Biochemist: The target is an NlpC/P60 domain-containing protein from Pseudomonadota, possibly a single domain of it, and the binder is a 64-residue minibinder.

Target sequence: MNAGNRGLSALSLALLLSACGSLPEQAAQPPAGTPAEQPAAKPASAGRIQLADDTHAQDAVIYALGLIGNHYQFGGRNPDSGLDCSGMVSWIYEQVAGVRLPHNAAQIAKIARPIDRSALAPGDLVFFNTNGTPHSHMGIYAGEGRFIHAPSTRGKYVRTDRLDSGWFAARISGLRTLRREG

Starting binder: MTKEEHKEFVEELRPIMHKLFKIIHTTIRAIEKNAGHLEEGQKIAKDLAKIMKALPKIYKKIKN

Predicted complex (target, then binder):
Amino acid sequence: MNAGNRGLSALSLALLLSACGSLPEQAAQPPAGTPAEQPAAKPASAGRIQLADDTHAQDAVIYALGLIGNHYQFGGRNPDSGLDCSGMVSWIYEQVAGVRLPHNAAQIAKIARPIDRSALAPGDLVFFNTNGTPHSHMGIYAGEGRFIHAPSTRGKYVRTDRLDSGWFAARISGLRTLRREG
Amino acid sequence: MTKEEHKEFVEELRPIMHKLFKIIHTTIRAIEKNAGHLEEGQKIAKDLAKIMKALPKIYKKIKN
Repeated sequence: MNAGNRGLSALSLALLLSACGSLPEQAAQPPAGTPAEQPAAKPASAGRIQLADDTHAQDAVIYALGLIGNHYQFGGRNPDSGLDCSGMVSWIYEQVAGVRLPHNAAQIAKIARPIDRSALAPGDLVFFNTNGTPHSHMGIYAGEGRFIHAPSTRGKYVRTDRLDSGWFAARISGLRTLRREG
Repeated sequence: MTKEEHKEFVEELRPIMHKLFKIIHTTIRAIEKNAGHLEEGQKIAKDLAKIMKALPKIYKKIKN
């Protein structure tokens, strides 16, 4: 019953898409120009986002580690009320870099640049297939073969797990970065 | 402290904070695994978790 949702109806998602598709998030975006007073620069190419400063990825790990023990909540976007996997990542990157990421793991994957395992660095994004769909779960790489995430089951708290062995390692569906290409 | 000196201090501090967090977190996991059923283990892990929760706020103040 309390397994994380009332089976949020497709109607709720459809209403959000109708309301969102035209106004609140997109209309709140910066004007068509590139004004200097806007939040950190947003790259326009290919719909992908890059950090203005790659040290923000290191700061993201610091913030993610500070969230360990916070309660998971399906659809959660705020540490005080609970977080889900994409909500955690989105909140962290907003705090450290002023970057607004979608609250959906698959959508975040589309806007982050793919990287090889050898290029993986702290703050990069790791994606998993946990339910038969690629990029159905995600977390932040913390270095040393571990990642930080808000799992929907087992414990239901922000924690670390191994990326280099075990259950999650067998289910990696993508490695991506917001760091600048160089 | 000058603006340039502060920036250098923050750049030196950032990796230290990162390592400190990892050490504290690893210590909490080790305590929970090996002593989590003990009242003393639970108390130590709880205190370390409070420290981890406070550190990002302190880091943010220092960075700014």

Where do they meet?

Structural biologist: The binder's two helices lie against a target helix bearing acidic Asp59 and hydrophobic Ile62 and Leu65. Nearby are the target's loop residues Ile68 and Glu144 and strand residues Ala142, Arg146 and Thr160. Every structure here, and every gain, loss or lack of change, is computed rather than measured.

Biochemist: What does the binder mutation Lys22Arg do?

Structural biologist: Lys22, on the first helix, hydrogen-bonds to the backbone of target Ala142. Predicted affinity is about the same with arginine, so the parent, our best design so far, stays. Arginine adds a backbone hydrogen bond to target Gly143 and a salt bridge with Glu144, but nearby Arg146 may repel it enough to cancel the gain.

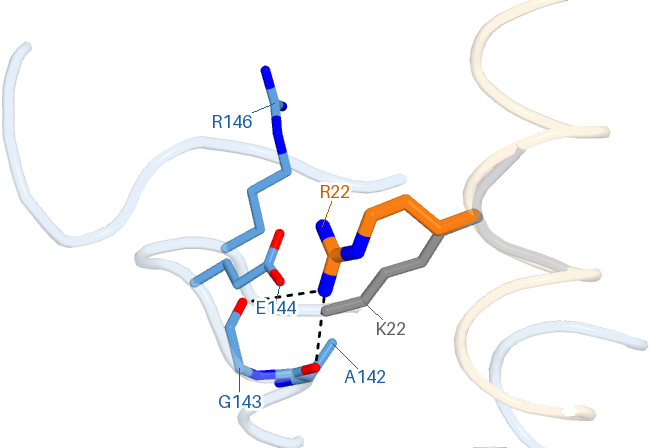
Lys22Arg, with the old side chain gray, the new one orange, and target Ala142, Gly143, Glu144 and Arg146 blue. In every panel, a dashed line is a polar contact in that particular model; some don't hold up in repeat predictions, and the text doesn't count them.

Biochemist: And Met52Tyr, on the second helix?

Structural biologist: Met52 rests against target Leu65. This candidate is predicted to bind worse and is set aside. It has no reliable modelled placement, so I can only suggest that a rigid ring fits poorly where a flexible chain sat.

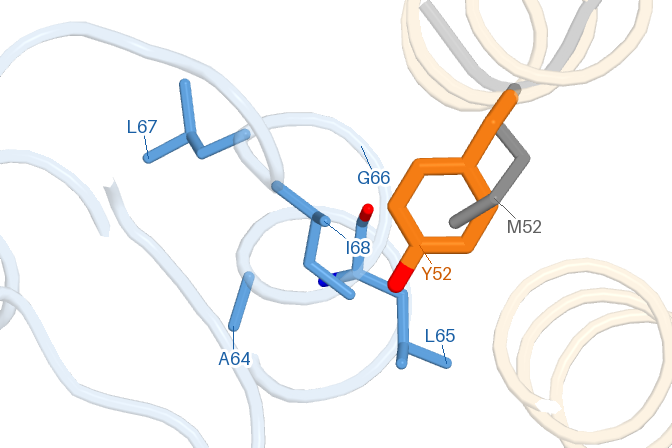
Met52Tyr overlaid on the parent's pose, beside target Leu65, Gly66 and Ile68.

Biochemist: What about Arg14His?

Structural biologist: Arg14, on the first helix, lies along target Thr55, Gln58 and Asp59, forming a salt bridge with the aspartate. Histidine comes out behind in the prediction. Its contacts are uncertain, but a shorter, mostly neutral side chain would probably lose that bridge.

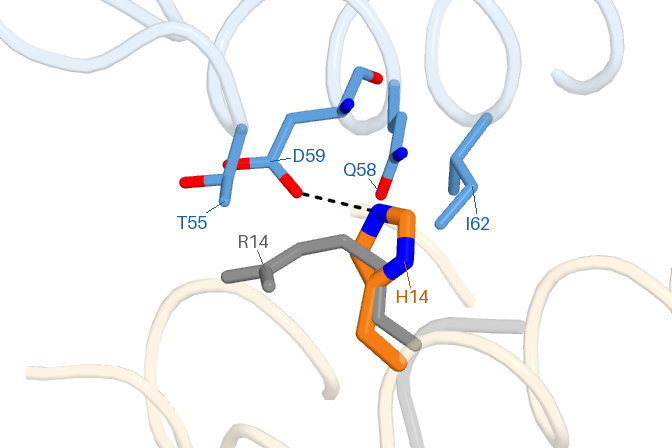
Arg14His with target Thr55, Gln58, Asp59 and Ile62.

Biochemist: How does Tyr59Asn fare?

Structural biologist: The binder's Tyr59, on the second helix, hydrogen-bonds to target Asp59 and presses against both it and Ile62. Asparagine is expected to reduce affinity. No dependable pose emerges, though it is plausibly too short to do either job.

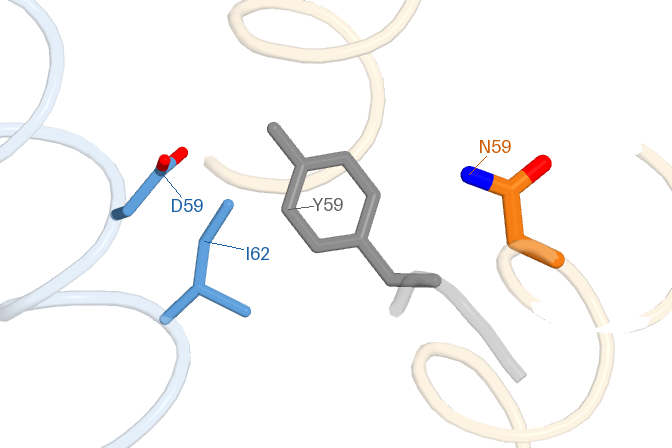
Tyr59Asn overlaid on the parent's pose, near target Asp59 and Ile62.

Biochemist: What happens with His25Leu?

Structural biologist: His25, on the first helix, touches target Ile68 and hydrogen-bonds to Thr160. The mutation is predicted to be harmless but no improvement, so histidine stays. Leucine keeps the Ile68 contact, while binder Arg29 takes up a hydrogen bond to Thr160, perhaps compensating.

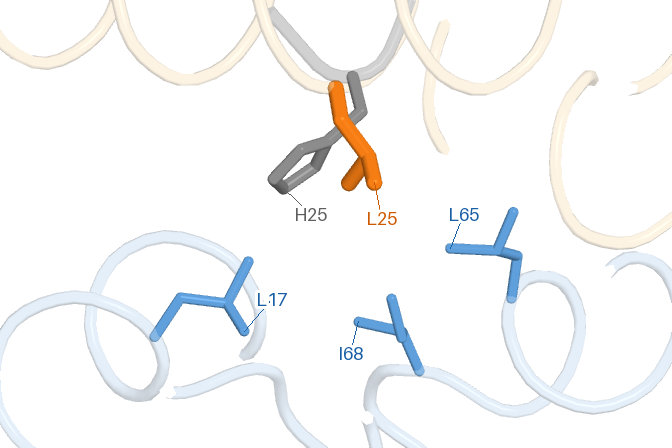
His25Leu with target Leu65 and Ile68.

Biochemist: And Arg14Glu?

Structural biologist: This replaces the arginine paired with target Asp59, and predicted affinity is lower. The geometry is unresolved, but glutamate would put acid next to acid. Taken with histidine, that suggests a long, positive side chain suits this position, and Arg14 remains.

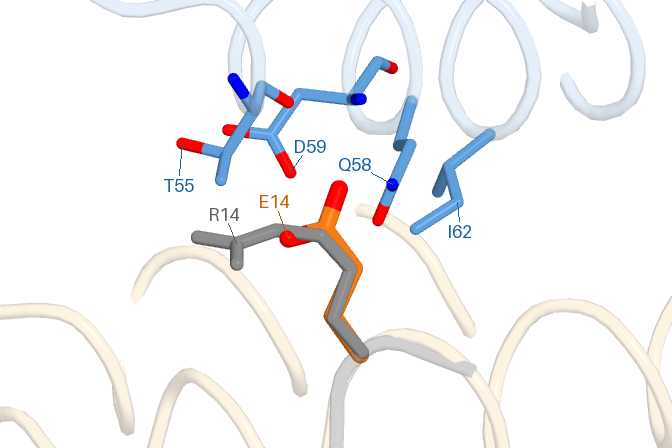
Arg14Glu overlaid on the parent's pose, by target Thr55, Gln58 and Asp59.

Biochemist: What does Phe21Leu do?

Structural biologist: Phe21, on the first helix, covers target Ile62 and Leu65. The candidate is predicted to bind far better and becomes the parent. Leucine touches the same residues, and binder Pro56 now reaches Ile62 too. The smaller hydrophobic side chain may let both helices settle more snugly.

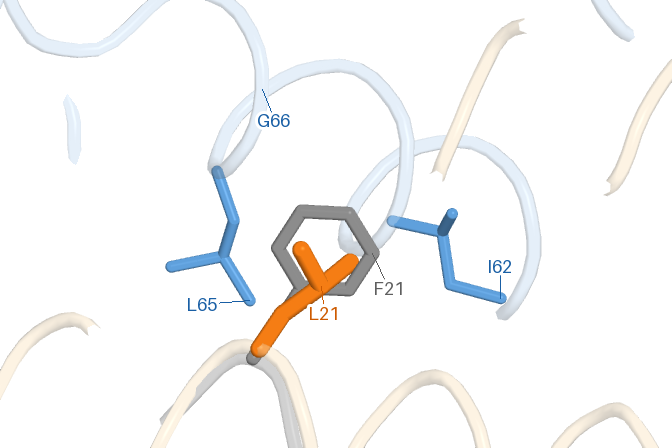
Phe21Leu with target Ile62, Leu65 and Gly66.

Biochemist: On that parent, what about Lys63Glu?

Structural biologist: Lys63, near the end of the second helix, also forms a salt bridge with target Asp59. Reversing its charge is predicted to be very harmful, so lysine stays. Glutamate sits close to Asp59, probably turning attraction into repulsion.

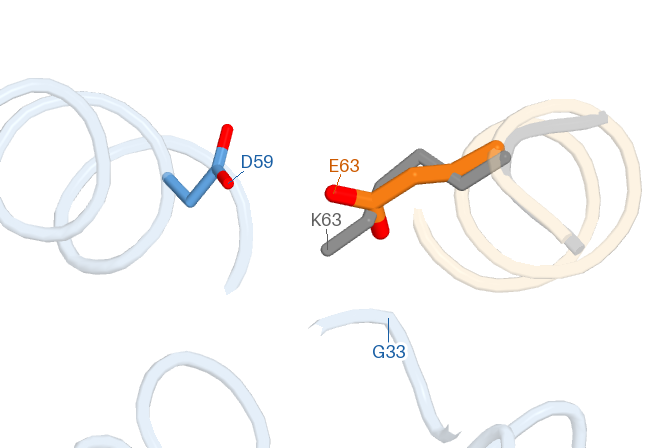
Lys63Glu with target Gly33 and Asp59.

Biochemist: And Tyr59Arg?

Structural biologist: The tyrosine spans target Asp59 and Ile62. Arginine comes out far behind in the prediction, with no trustworthy pose. Although it could in principle pair with the aspartate, charge apparently cannot replace the ring and its hydroxyl.

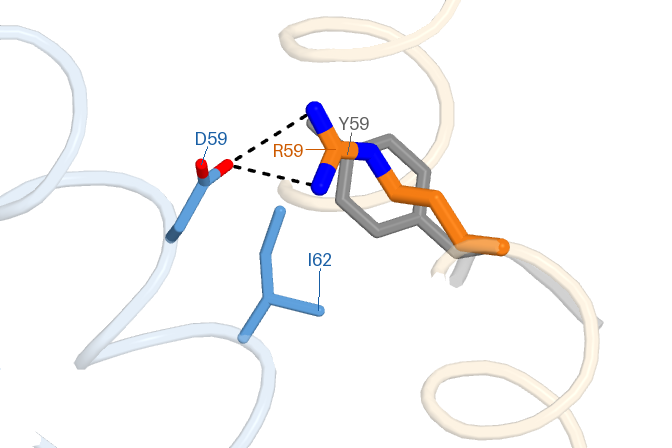
Tyr59Arg with target Asp59 and Ile62.

Biochemist: How about Tyr59Leu?

Structural biologist: Again the tyrosine's hydrogen bond to target Asp59 and its packing against Ile62 are at stake. Predicted affinity is much lower. Leucine still meets Ile62 but loses Asp59, suggesting that hydrophobic contact alone is insufficient. Tyrosine is retained.

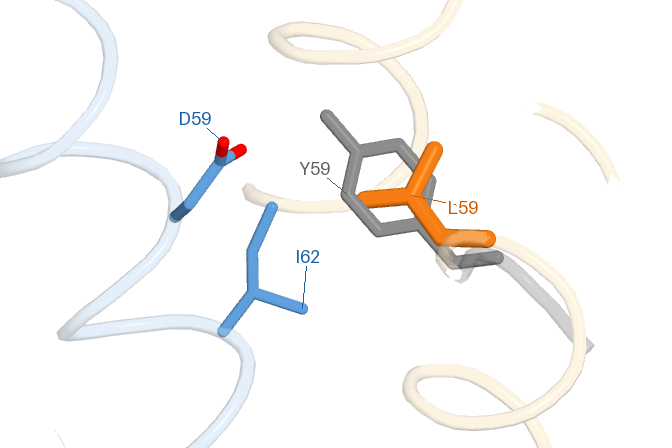
Tyr59Leu beside target Asp59 and Ile62.

Biochemist: What comes of His25Asp?

Structural biologist: In this parent, His25 leans on target Ile68. The candidate comes out level in the prediction and is not carried forward. Aspartate only grazes Ile68 and Thr160, while the binder shifts, bringing its His18 against target Pro122 and its Arg29 against target Arg146. Position 25 seems tolerant, perhaps because other contacts adjust.

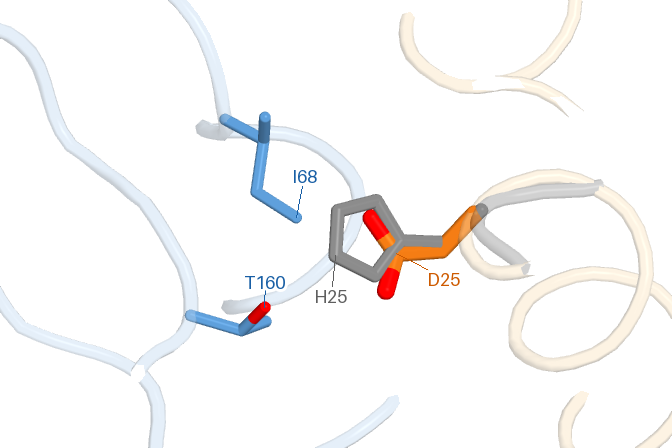
His25Asp with target Ile68 and Thr160.

Biochemist: And Met52Arg?

Structural biologist: Met52 now lies against target Ile68. Arginine is expected to enhance affinity, and this candidate becomes the parent. It keeps that packing and adds a hydrogen bond to the Ile68 backbone, which may help in this setting. Elsewhere, binder His25 gains contact with target Thr160, and binder Lys22 loses a salt bridge it had with target Glu144.

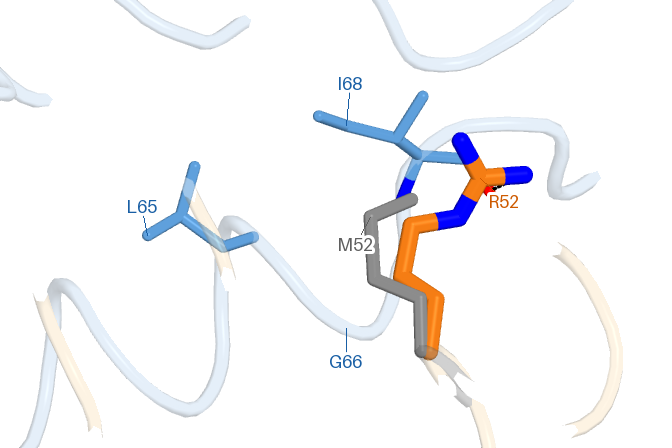
Met52Arg with target Leu65, Gly66 and Ile68.

Biochemist: What about Lys22Met?

Structural biologist: Lys22 here touches target Leu65 and hydrogen-bonds to the Ala142 backbone. Predicted affinity is much higher with methionine, which joins Leu21 and Arg52 in the parent. It nestles against target Leu65, Ala142 and Glu144. Binder His18 takes over the bond to Ala142, touches target Pro122, and bonds to the side chain of target Gln58 instead of its backbone. Since arginine brought no predicted gain earlier, this spot may favor uncharged packing over a positive charge near target Arg146.

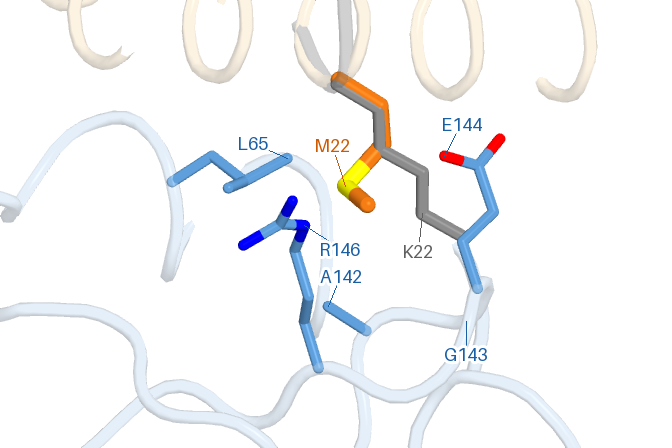
Lys22Met with target Leu65, Ala142, Glu144 and Arg146.

Biochemist: How does Lys53Gln compare?

Structural biologist: Lys53, on the second helix, hydrogen-bonds to Asn70 in a target loop. Predicted binding hardly changes, so the parent stands. Glutamine also bonds to Asn70, suggesting the charge is dispensable.

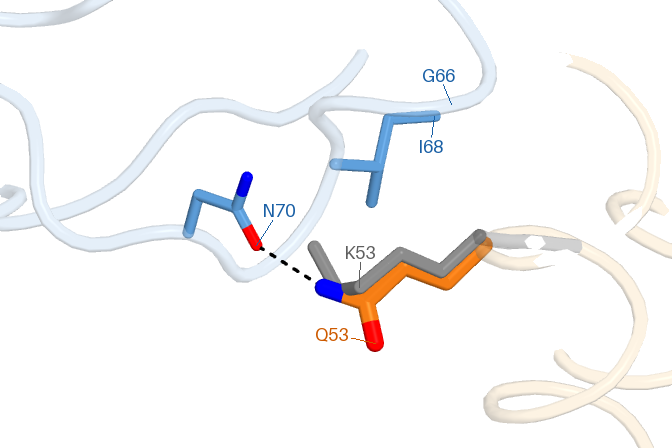
Lys53Gln with target Gly66, Ile68 and Asn70.

Biochemist: And Arg52Leu?

Structural biologist: In the current parent, Arg52 contacts target Ile68 without the backbone hydrogen bond. Leucine is predicted to be harmless, though not helpful, and is not adopted. It also touches Ile68, so nonpolar contact may be enough.

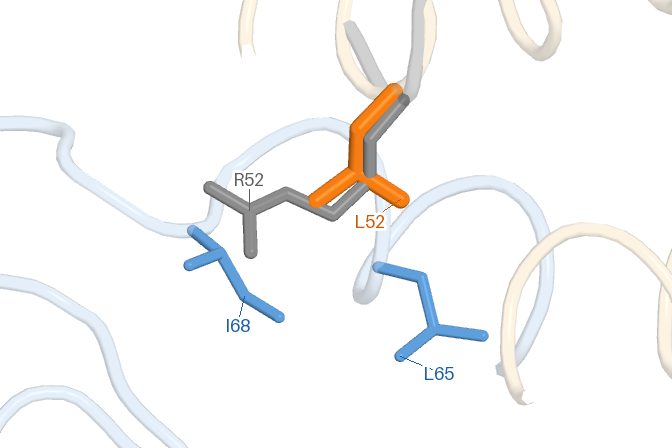
Arg52Leu with target Leu65 and Ile68.

Biochemist: What does Arg52Met do?

Structural biologist: It swaps the arginine lying on target Ile68 for the starting residue. Predicted affinity is essentially unchanged, and arginine stays. Methionine settles against target Leu65 instead. Arginine's earlier advantage thus seems to depend on context, fading once Met22 is present.

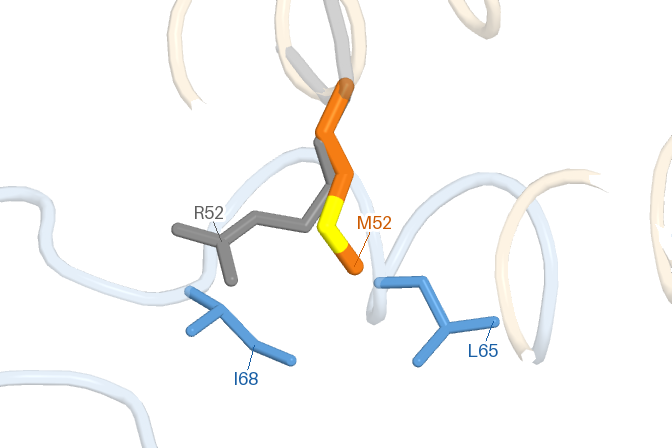
Arg52Met beside target Leu65 and Ile68.

Biochemist: Which design is best overall?

Structural biologist: Phe21Leu/Lys22Met/Met52Arg, which is predicted to bind far better than the start and has a confidently modelled interface.

Its sequence: MTKEEHKEFVEELRPIMHKLLMIIHTTIRAIEKNAGHLEEGQKIAKDLAKIRKALPKIYKKIKN

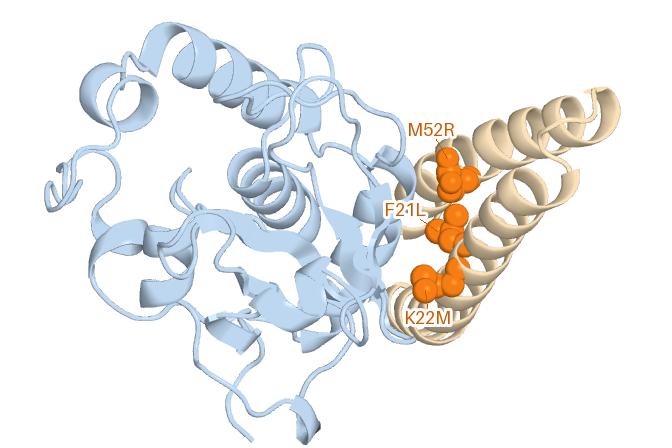
The whole final complex, with the target pale blue, the binder pale orange and the side chains of Phe21Leu/Lys22Met/Met52Arg as orange spheres.

Biochemist: So what does this target want from a binder?

Structural biologist: The predictions favor nonaromatic, hydrophobic side chains at binder positions 21 and 22: leucine over target Ile62 and Leu65, and methionine reaching from Leu65 toward Ala142. Binder His18 and Pro56 add contacts alongside, though no candidate varies them. Around target Asp59, the predictions favor positive Arg14 and Lys63, together with Tyr59, which supplies both a hydrogen bond and packing.

Positions 25 and 53 accept the alternatives examined, and with Met22 present, position 52 takes arginine, leucine or methionine about equally. The predictions argue against acidic residues at 14 or 63, histidine at 14, aromatic bulk at 21 or 52, and trading Tyr59 for a side chain offering only polarity, charge or hydrophobicity.